Fitting a minibinder to a TrmB family regulator

A protein surface that mixes greasy side chains with charged ones sets a binder two tasks at once. Nonpolar groups need to be covered closely enough to exclude water, while any charge that loses its water needs a partner in return. The target here, a TrmB family transcriptional regulator from Thermoproteota, offered such a site, with helices carrying valine, leucine and isoleucine alongside arginine, lysine and glutamate.

The target sequence: MQTITRPGYATWYRSGVEQASMLAKANAARLKCILKCAFSLNEEEAHVLSYLITRGRGAIAKDIAEALGRNPEVVRRALRGLHAKSLVVRRPYPLRRGGRAYFYEVPDHIVAALTEVCEKVGEVIELVNNNRNGGSRAG

The starting design, a minibinder of 69 residues: QSEEELKEFMEAAEELAKELLERYPGFSLESLLSDEGFERFLSLAKAYMKARREGKEEEFLEQIKDIYQ

Predicted starting complex, target first:
């Protein structure tokens, strides 16, 4: 018997980057804390990684530094640390006026794992908030 | 690898929360709503993960009981 299991049931998984981005925006301070503790990151590394996850797409160091209002050399050092820990990947990126930079992005499997963590944390927070309100909604 | 490290950390955090809820009436999940309570819990979860690796969970839980008395 040929079962037709439709891909539609799986489409709600396809936007893990979008889910991680939305959860990160809703809980940015907590995401940074999770990243520091789980991956033993310093403050700048956690800040840069959190930005890339919240942004939902990759960037070059110059644009990250501009967005965060940080010195580009500080951002480049953080990105090298993240790359050494396999938390970002990079590829050569030609600049409009010539020269080259690296384009950094968070690998999909890291995004997927962080999405799972953010969902679990969100579930706990919602459960606690509902219990504090005494479940005033009639069930 | 980073994915495995994240999973190990989350398992340690979940186990720590269950142990604290069972053992220490001063701990509640409500403490996780504040930034300070959340940060403290995650720092303890990291330390607990290291204790789990060494088989020292009971010693660790006894050492931190004054935090949640």
């Amino acid at each position: 018997m040929q079962t037709i299991t439709r891909p539609g049931y799986a489409t709600w998984y396809r936007s893990g980057v979008e889910q991680a981005s939305m959860l990160a925006k809703a809980n940015a301070a907590r995401l940074k804390c999770i990243l520091k503790c789980a991956f033993s990151l310093n403050e700048e590394e956690a800040h840069v990684l959190s930005y890339l996850i919240t942004r939902g797409r990759g960037a070059i160091a110059k644009d990250i530094a501009e967005a965060l209002g940080r010195n580009p050399e500080v951002v480049r050092r953080a990105l090298r640390g993240l790359h050494a820990k396999s938390l970002v990947v990079r590829r050569p990126y030609p600049l409009r006026r010539g020269g080259r930079a690296y384009f950094y992005e968070v690998p999909d499997h890291i995004v997927a794992a962080l999405t799972e963590v953010c969902e679990k944390v969100g579930e706990v927070i919602e459960l606690v908030n509902n219990n504090r309100n005494g479940g005033s909604r009639a069930g | 690898q980073s994915e495995e490290e994240l999973k190990e950390f989350m398992e340690a955090a979940e186990e720590l929360a269950k142990e604290l809820l069972e053992r220490y009436p001063g701990f509640s999940l409500e403490s996780l709503l504040s930034d300070e309570g959340f940060e403290r819990f995650l720092s303890l979860a990291k330390a607990y993960m290291k204790a789990r690796r060494e088989g020292k969970e009971e010693e660790f839980l006894e050492q931190i009981k004054d935090i949640y008395q």

All structures and binding effects described here were computed, and none was measured.

In the starting model, the binder's first helix laid L6, F9 and M10 across a patch that included target residues A38, F39 and V117. Its second helix met target V128 and R132, and its third pressed F38 and L42 against target C33 and I34. A script chose the mutations, and each variant was compared with the current lead, the best design up to that point.

The first variant changed E to L at position 30, and predicted binding was much weaker. This glutamate, in the binder's second helix, had rested against target V128 and R132 and formed a salt bridge with the arginine. With leucine, the binder could not be placed reliably on the target. Leucine can cover a valine but cannot pair with a charge, so the lost bridge was a plausible cause.

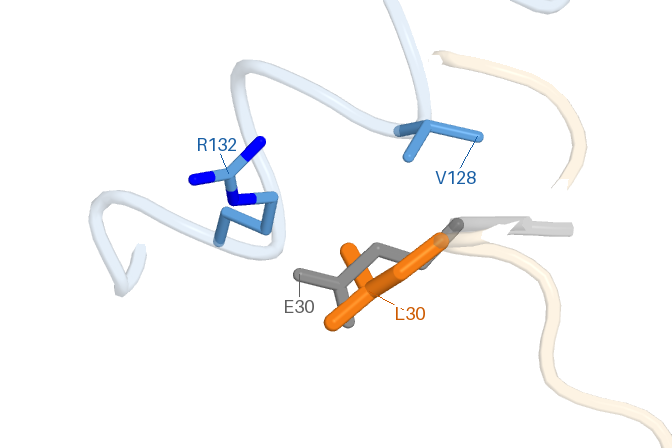
E to L at binder position 30, overlaid on the earlier pose, with the old side chain in gray, the new one in orange and target V128 and R132 in blue. Dashes in these pictures mark polar contacts in a single prediction; the discussion ignores those that don't recur across predictions.

Changing L to D at position 33 gave a variant that scored far below the current lead. The leucine, also in the second helix, had covered target V128 and R132 while its backbone made a hydrogen bond to target R30. No trustworthy arrangement emerged with aspartate. Its short side chain may have given up that packing without reaching a useful partner for its charge.

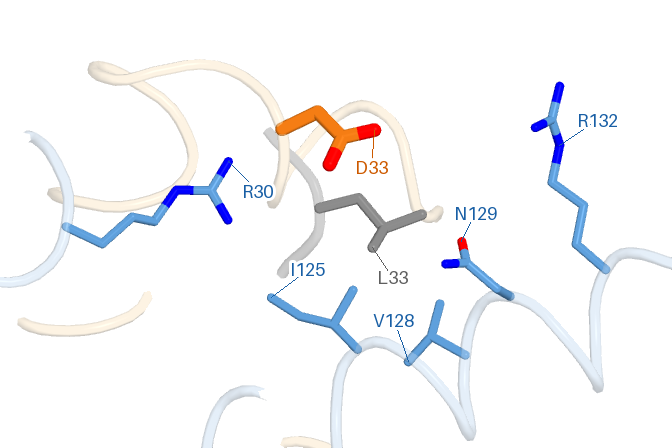
L to D at binder position 33, with target R30, I125, V128, N129 and R132.

For E to W at position 5, the predicted effect was strongly negative. The glutamate, in the first helix, had only grazed target A38 and F39, and the tryptophan variant had no well-defined binding position. With so little contact to lose, the likelier problem was fitting a large, rigid ring there.

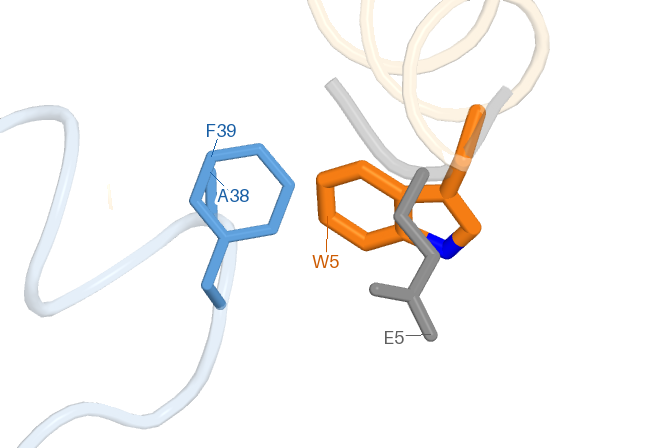
E to W at binder position 5, beside target A38 and F39.

Predicted binding was weaker after a change from E to A at position 14. This first-helix glutamate had formed a salt bridge with target K120, and without it the binder's placement became uncertain. Alanine suits a helix but has neither reach nor charge, which suggested that the pairing had been useful.

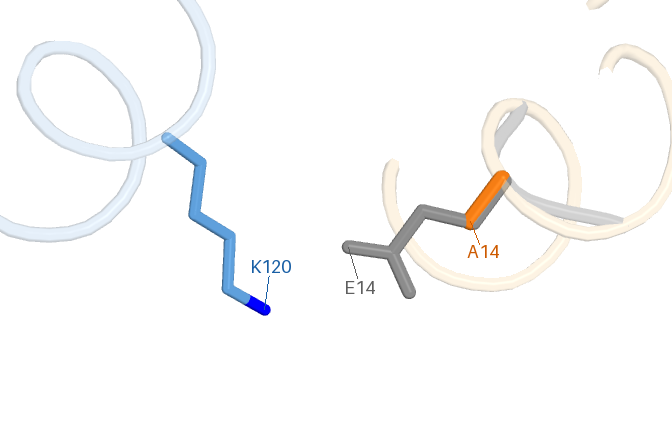
E to A at binder position 14, overlaid on the earlier pose, with target K120.

The variant with L to A at position 33 scored below the current lead. Its backbone still made the hydrogen bond to target R30, but the packing against target V128 and R132 was gone. A methyl group apparently offered nothing to replace the surface that leucine had covered.

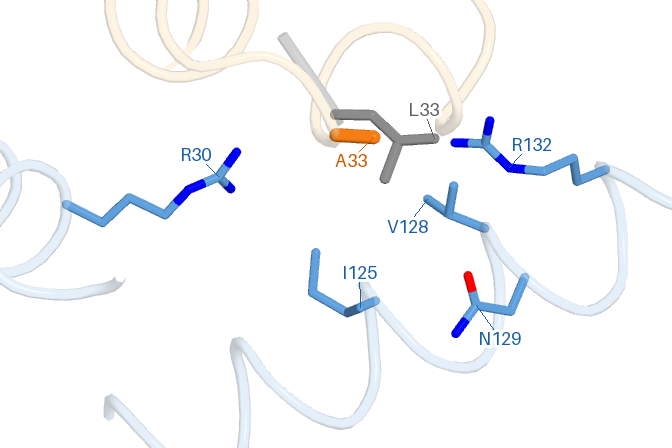
L to A at binder position 33, with target R30, I125, V128, N129 and R132.

Three mutations came together next: L to K at position 6, E to D at position 30 and S to D at position 34. Their predicted effect was large and negative. Binder L6 had sat among target F39, A113, L114 and V117, binder E30 had paired with target R132, and binder S34, in a loop, had brushed target R30. The variant yielded no dependable model of the complex. Putting lysine into a nonpolar patch was an obvious suspect, although the shorter acid at 30 or the added charge at 34 could also have contributed.

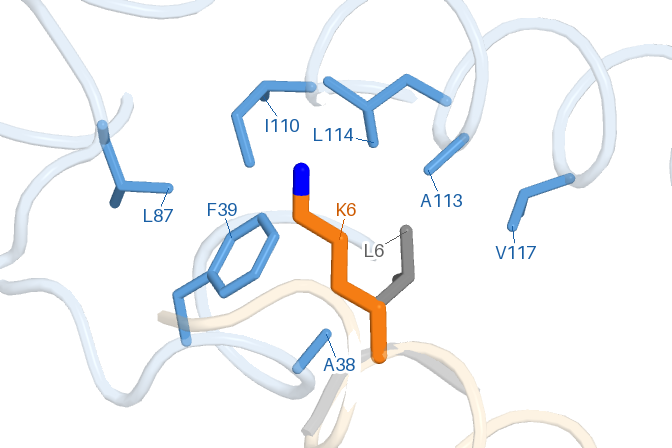
L to K at binder position 6, overlaid on the earlier pose, with target A38, F39, L87, I110, A113, L114 and V117.

With L to E at position 33, predicted binding was much stronger, and this variant became the current lead. Glutamate gave up the packing on target V128 and R132, kept the backbone hydrogen bond to target R30 and formed a salt bridge with target R6. It is one methylene longer than aspartate, so reach may explain why the two acids fared so differently.

The whole binder also shifted. Binder L6 gained target A38 but left A113 and L114, binder M10 met target K120, and binder K18 met target L127. Binder S2 lost its hydrogen bond to the backbone of target K85. The gain may therefore have come from the new seating as well as the salt bridge.

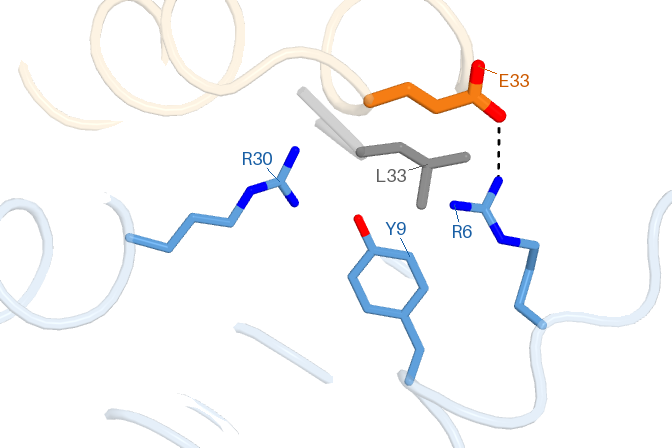
L to E at binder position 33, with the old binder overlaid on the new pose and target R6, Y9 and R30 drawn.

A variant combining L to R at position 29, S to T at position 34 and E to A at position 39 scored about level with the current lead and was not kept. Binder residue 29 still lay against target N129, and residue 34 kept its backbone hydrogen bond to target R30. The new alanine still touched target C33 but lost glutamate's salt bridge with target K36. That bridge seemed dispensable, unless the other mutations made up for it.

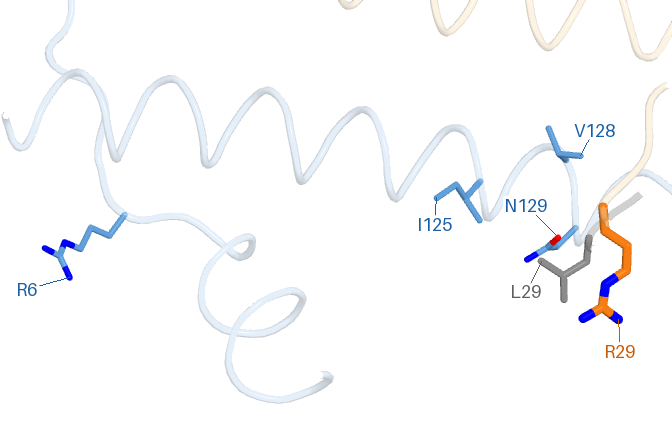
L to R at binder position 29, with target R6, I125, V128 and N129.

Changing L to Y at position 21 made predicted binding far weaker. The leucine, in the first helix, had fitted against target V128 and N131, whereas the tyrosine variant found no convincing position. A long, flat ring ending in a hydroxyl may have been a poor match for that space.

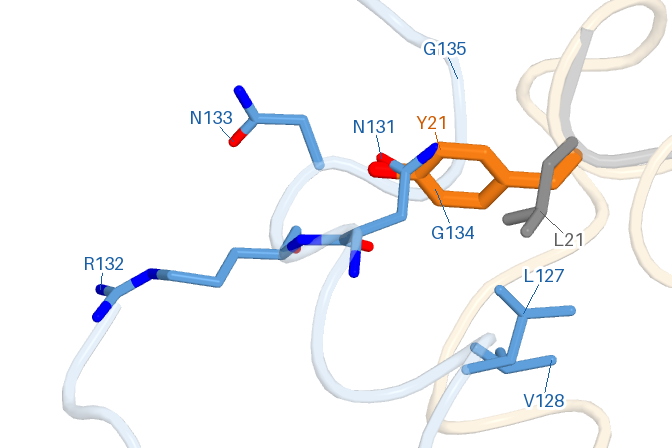
L to Y at binder position 21, overlaid on the earlier pose, with target residues including L127, V128, N131 and R132.

The combination of F to I at position 9, L to F at position 21 and L to A at position 29 scored far below the current lead. Binder F9 had covered target C37 and A38, binder L21 had met target V128 and N131, and binder L29 had touched target N129. The new complex was too uncertain for its contacts to be read. An aromatic ring at 21 again accompanied a large loss, though the smaller side chains at 9 and 29 could equally have been responsible.

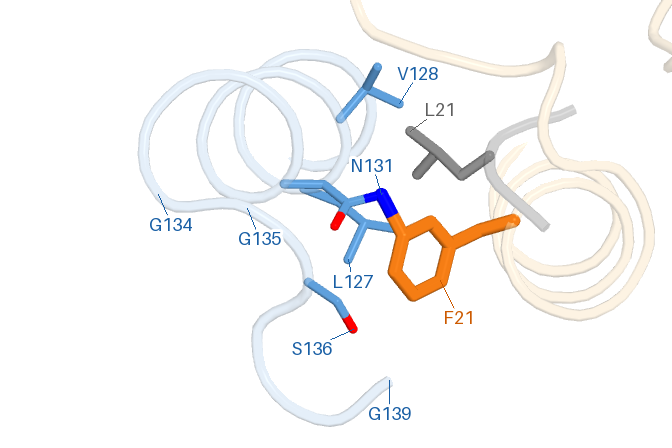
L to F at binder position 21, with target residues including L127, V128 and N131.

Another variant carried S to P at position 2, E to I at position 5 and M to K at position 10. The predicted effect was positive, and all three joined E33 in the current lead. Neither binder S2 nor E5 had held a consistent contact. Now the proline nestled against target F39, S86, L87 and I110, and the isoleucine also reached F39. Proline is often tolerated at the start of a helix, where its ring can supply nonpolar surface. The lysine kept methionine's contacts with target E116, V117 and K120 and added a salt bridge to E116.

The binder moved again. Its E3 met target H109, its L6 returned to target A113 and L114 while leaving A38, and its K46 lost hydrogen bonds to target S40 and the C37 backbone. Better coverage around target F39 was a reasonable explanation, but no single mutation could be credited.

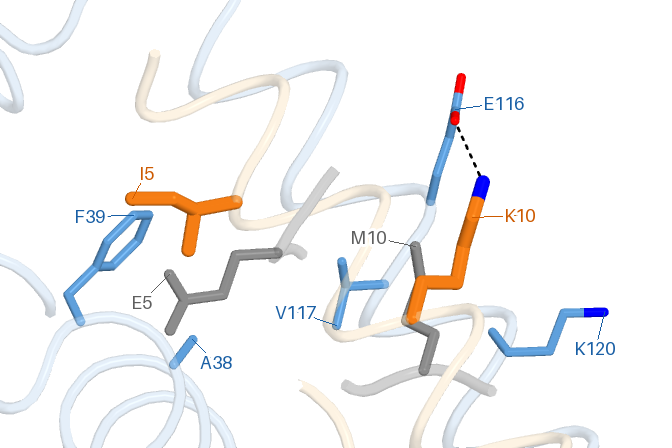
M to K at binder position 10 and E to I at position 5, with target A38, F39, E116, V117 and K120.

After F to W at position 9, predicted binding was much weaker. Phenylalanine had contacted target C37, A38 and V117, and tryptophan traded C37 for V121. Although binder K46 regained its hydrogen bond to target S40, binder E3, K10 and A17 lost their packing on target H109, E116 and V124, respectively. The larger ring may have levered the first helix out of its close fit.

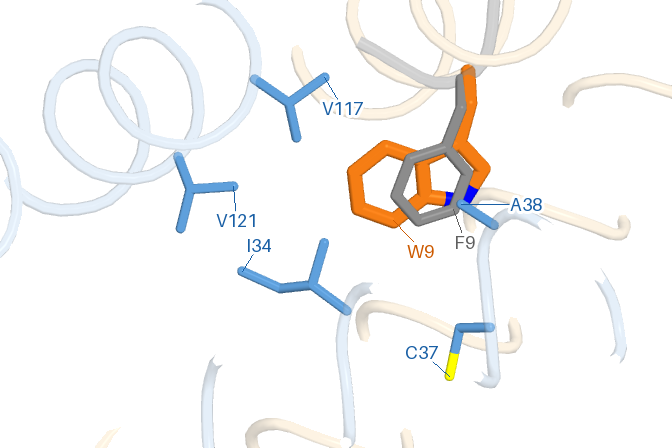
F to W at binder position 9, with target I34, C37, A38, V117 and V121.

The variant with A to I at position 13 scored above the current lead and replaced it. Alanine, in the first helix, had only just reached target V124, while isoleucine lightly touched target V117, K120, V121 and V124. It may have filled some spare room beside the valines, but such faint contacts did not fully explain the gain.

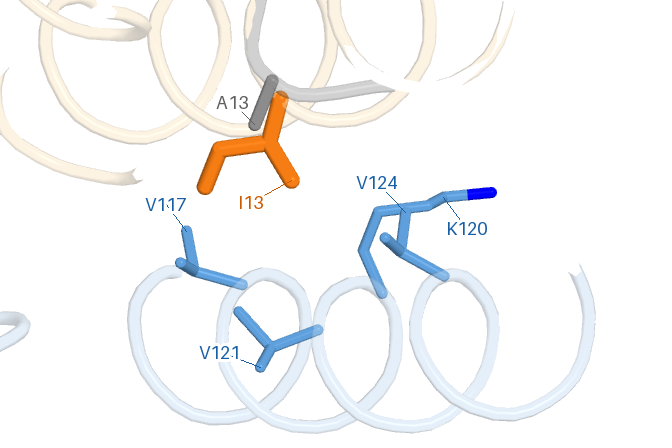
A to I at binder position 13, with target V117, K120, V121 and V124.

For E to D at position 3, the predicted effect was roughly neutral, and glutamate stayed. Both acids leaned on target H109 from the start of the first helix, so side-chain length seemed to matter little there.

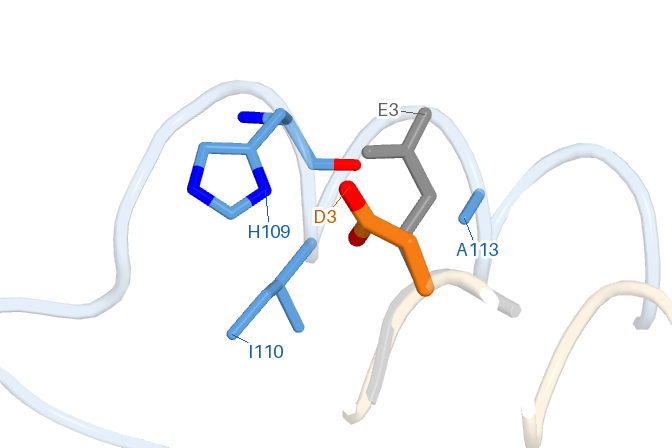
E to D at binder position 3, with target H109, I110 and A113.

Changing K to E at position 10 left predicted binding about the same, so the current lead kept its lysine. Glutamate still lay against target E116 and K120, but it lost target V117 and replaced the salt bridge to E116 with a close approach of like charges. That this reversal was tolerated suggested the bridge contributed little, perhaps because water screened the charges.

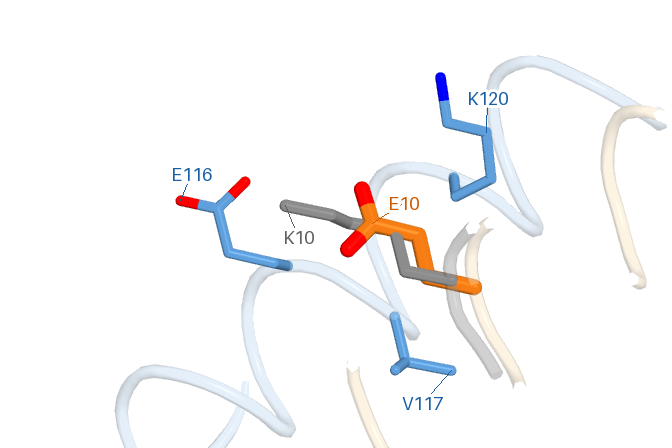
K to E at binder position 10, with target E116, V117 and K120.

A variant with L to I at position 32 scored on a par with the current lead and was not carried forward. Both isomers packed against target I125 and V128 from the second helix. This residue's backbone hydrogen bond to target R30 disappeared, while binder E33 gained contact with target I125. Preserving the nonpolar packing was apparently enough.

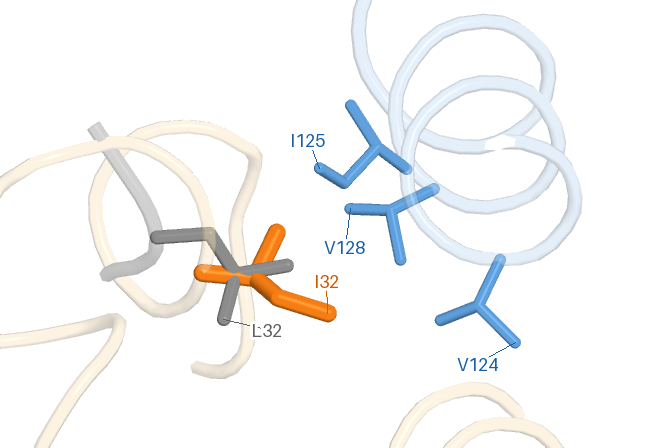
L to I at binder position 32, with target V124, I125 and V128.

The best design overall carried five mutations: S to P at position 2, E to I at position 5, M to K at position 10, A to I at position 13 and L to E at position 33. Its predicted binding was much stronger than that of the starting design, and its interface was modelled with confidence.

The final sequence: QPEEILKEFKEAIEELAKELLERYPGFSLESLESDEGFERFLSLAKAYMKARREGKEEEFLEQIKDIYQ

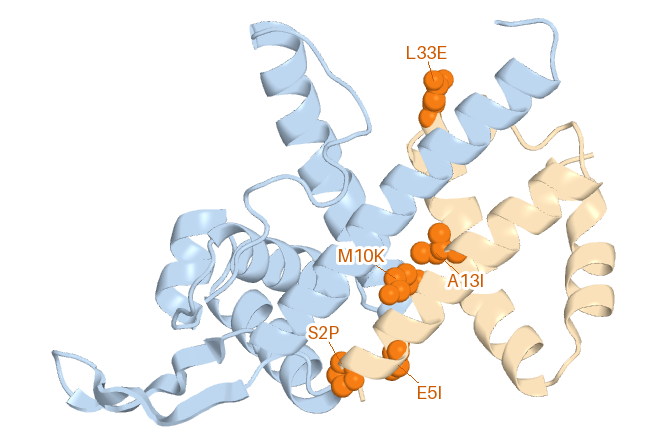
The whole final complex, with the target in pale blue, the binder in pale orange and the side chains that differ from the start as orange spheres.

For this target, the predictions favored a closely fitted nonpolar face on the binder's first helix. Binder P2, I5 and L6 gathered around target F39, binder F9 covered target C37 and A38, binder I13 lay near the target's valines, and binder L21 met target L127 and V128. Leucine or isoleucine served at binder position 32. Binder F38 and L42 covered target C33 and I34, although neither was varied.

Among the binder's charges, the predictions favored glutamate at position 14, opposite target K120, and at position 33. The salt bridge from binder E33 to target R6 was absent from the final model, so that residue's value may have lain partly in how it seated the binder. Glutamate at 30 mattered in the starting pose, while position 10 accepted either charge and position 3 either acid. The predictions argued against tryptophan at binder position 5 or 9, tyrosine at 21, leucine at 30, alanine at 14, and alanine or aspartate at 33. Lysine at 6 and phenylalanine at 21 also looked risky, though each was tried only alongside other mutations.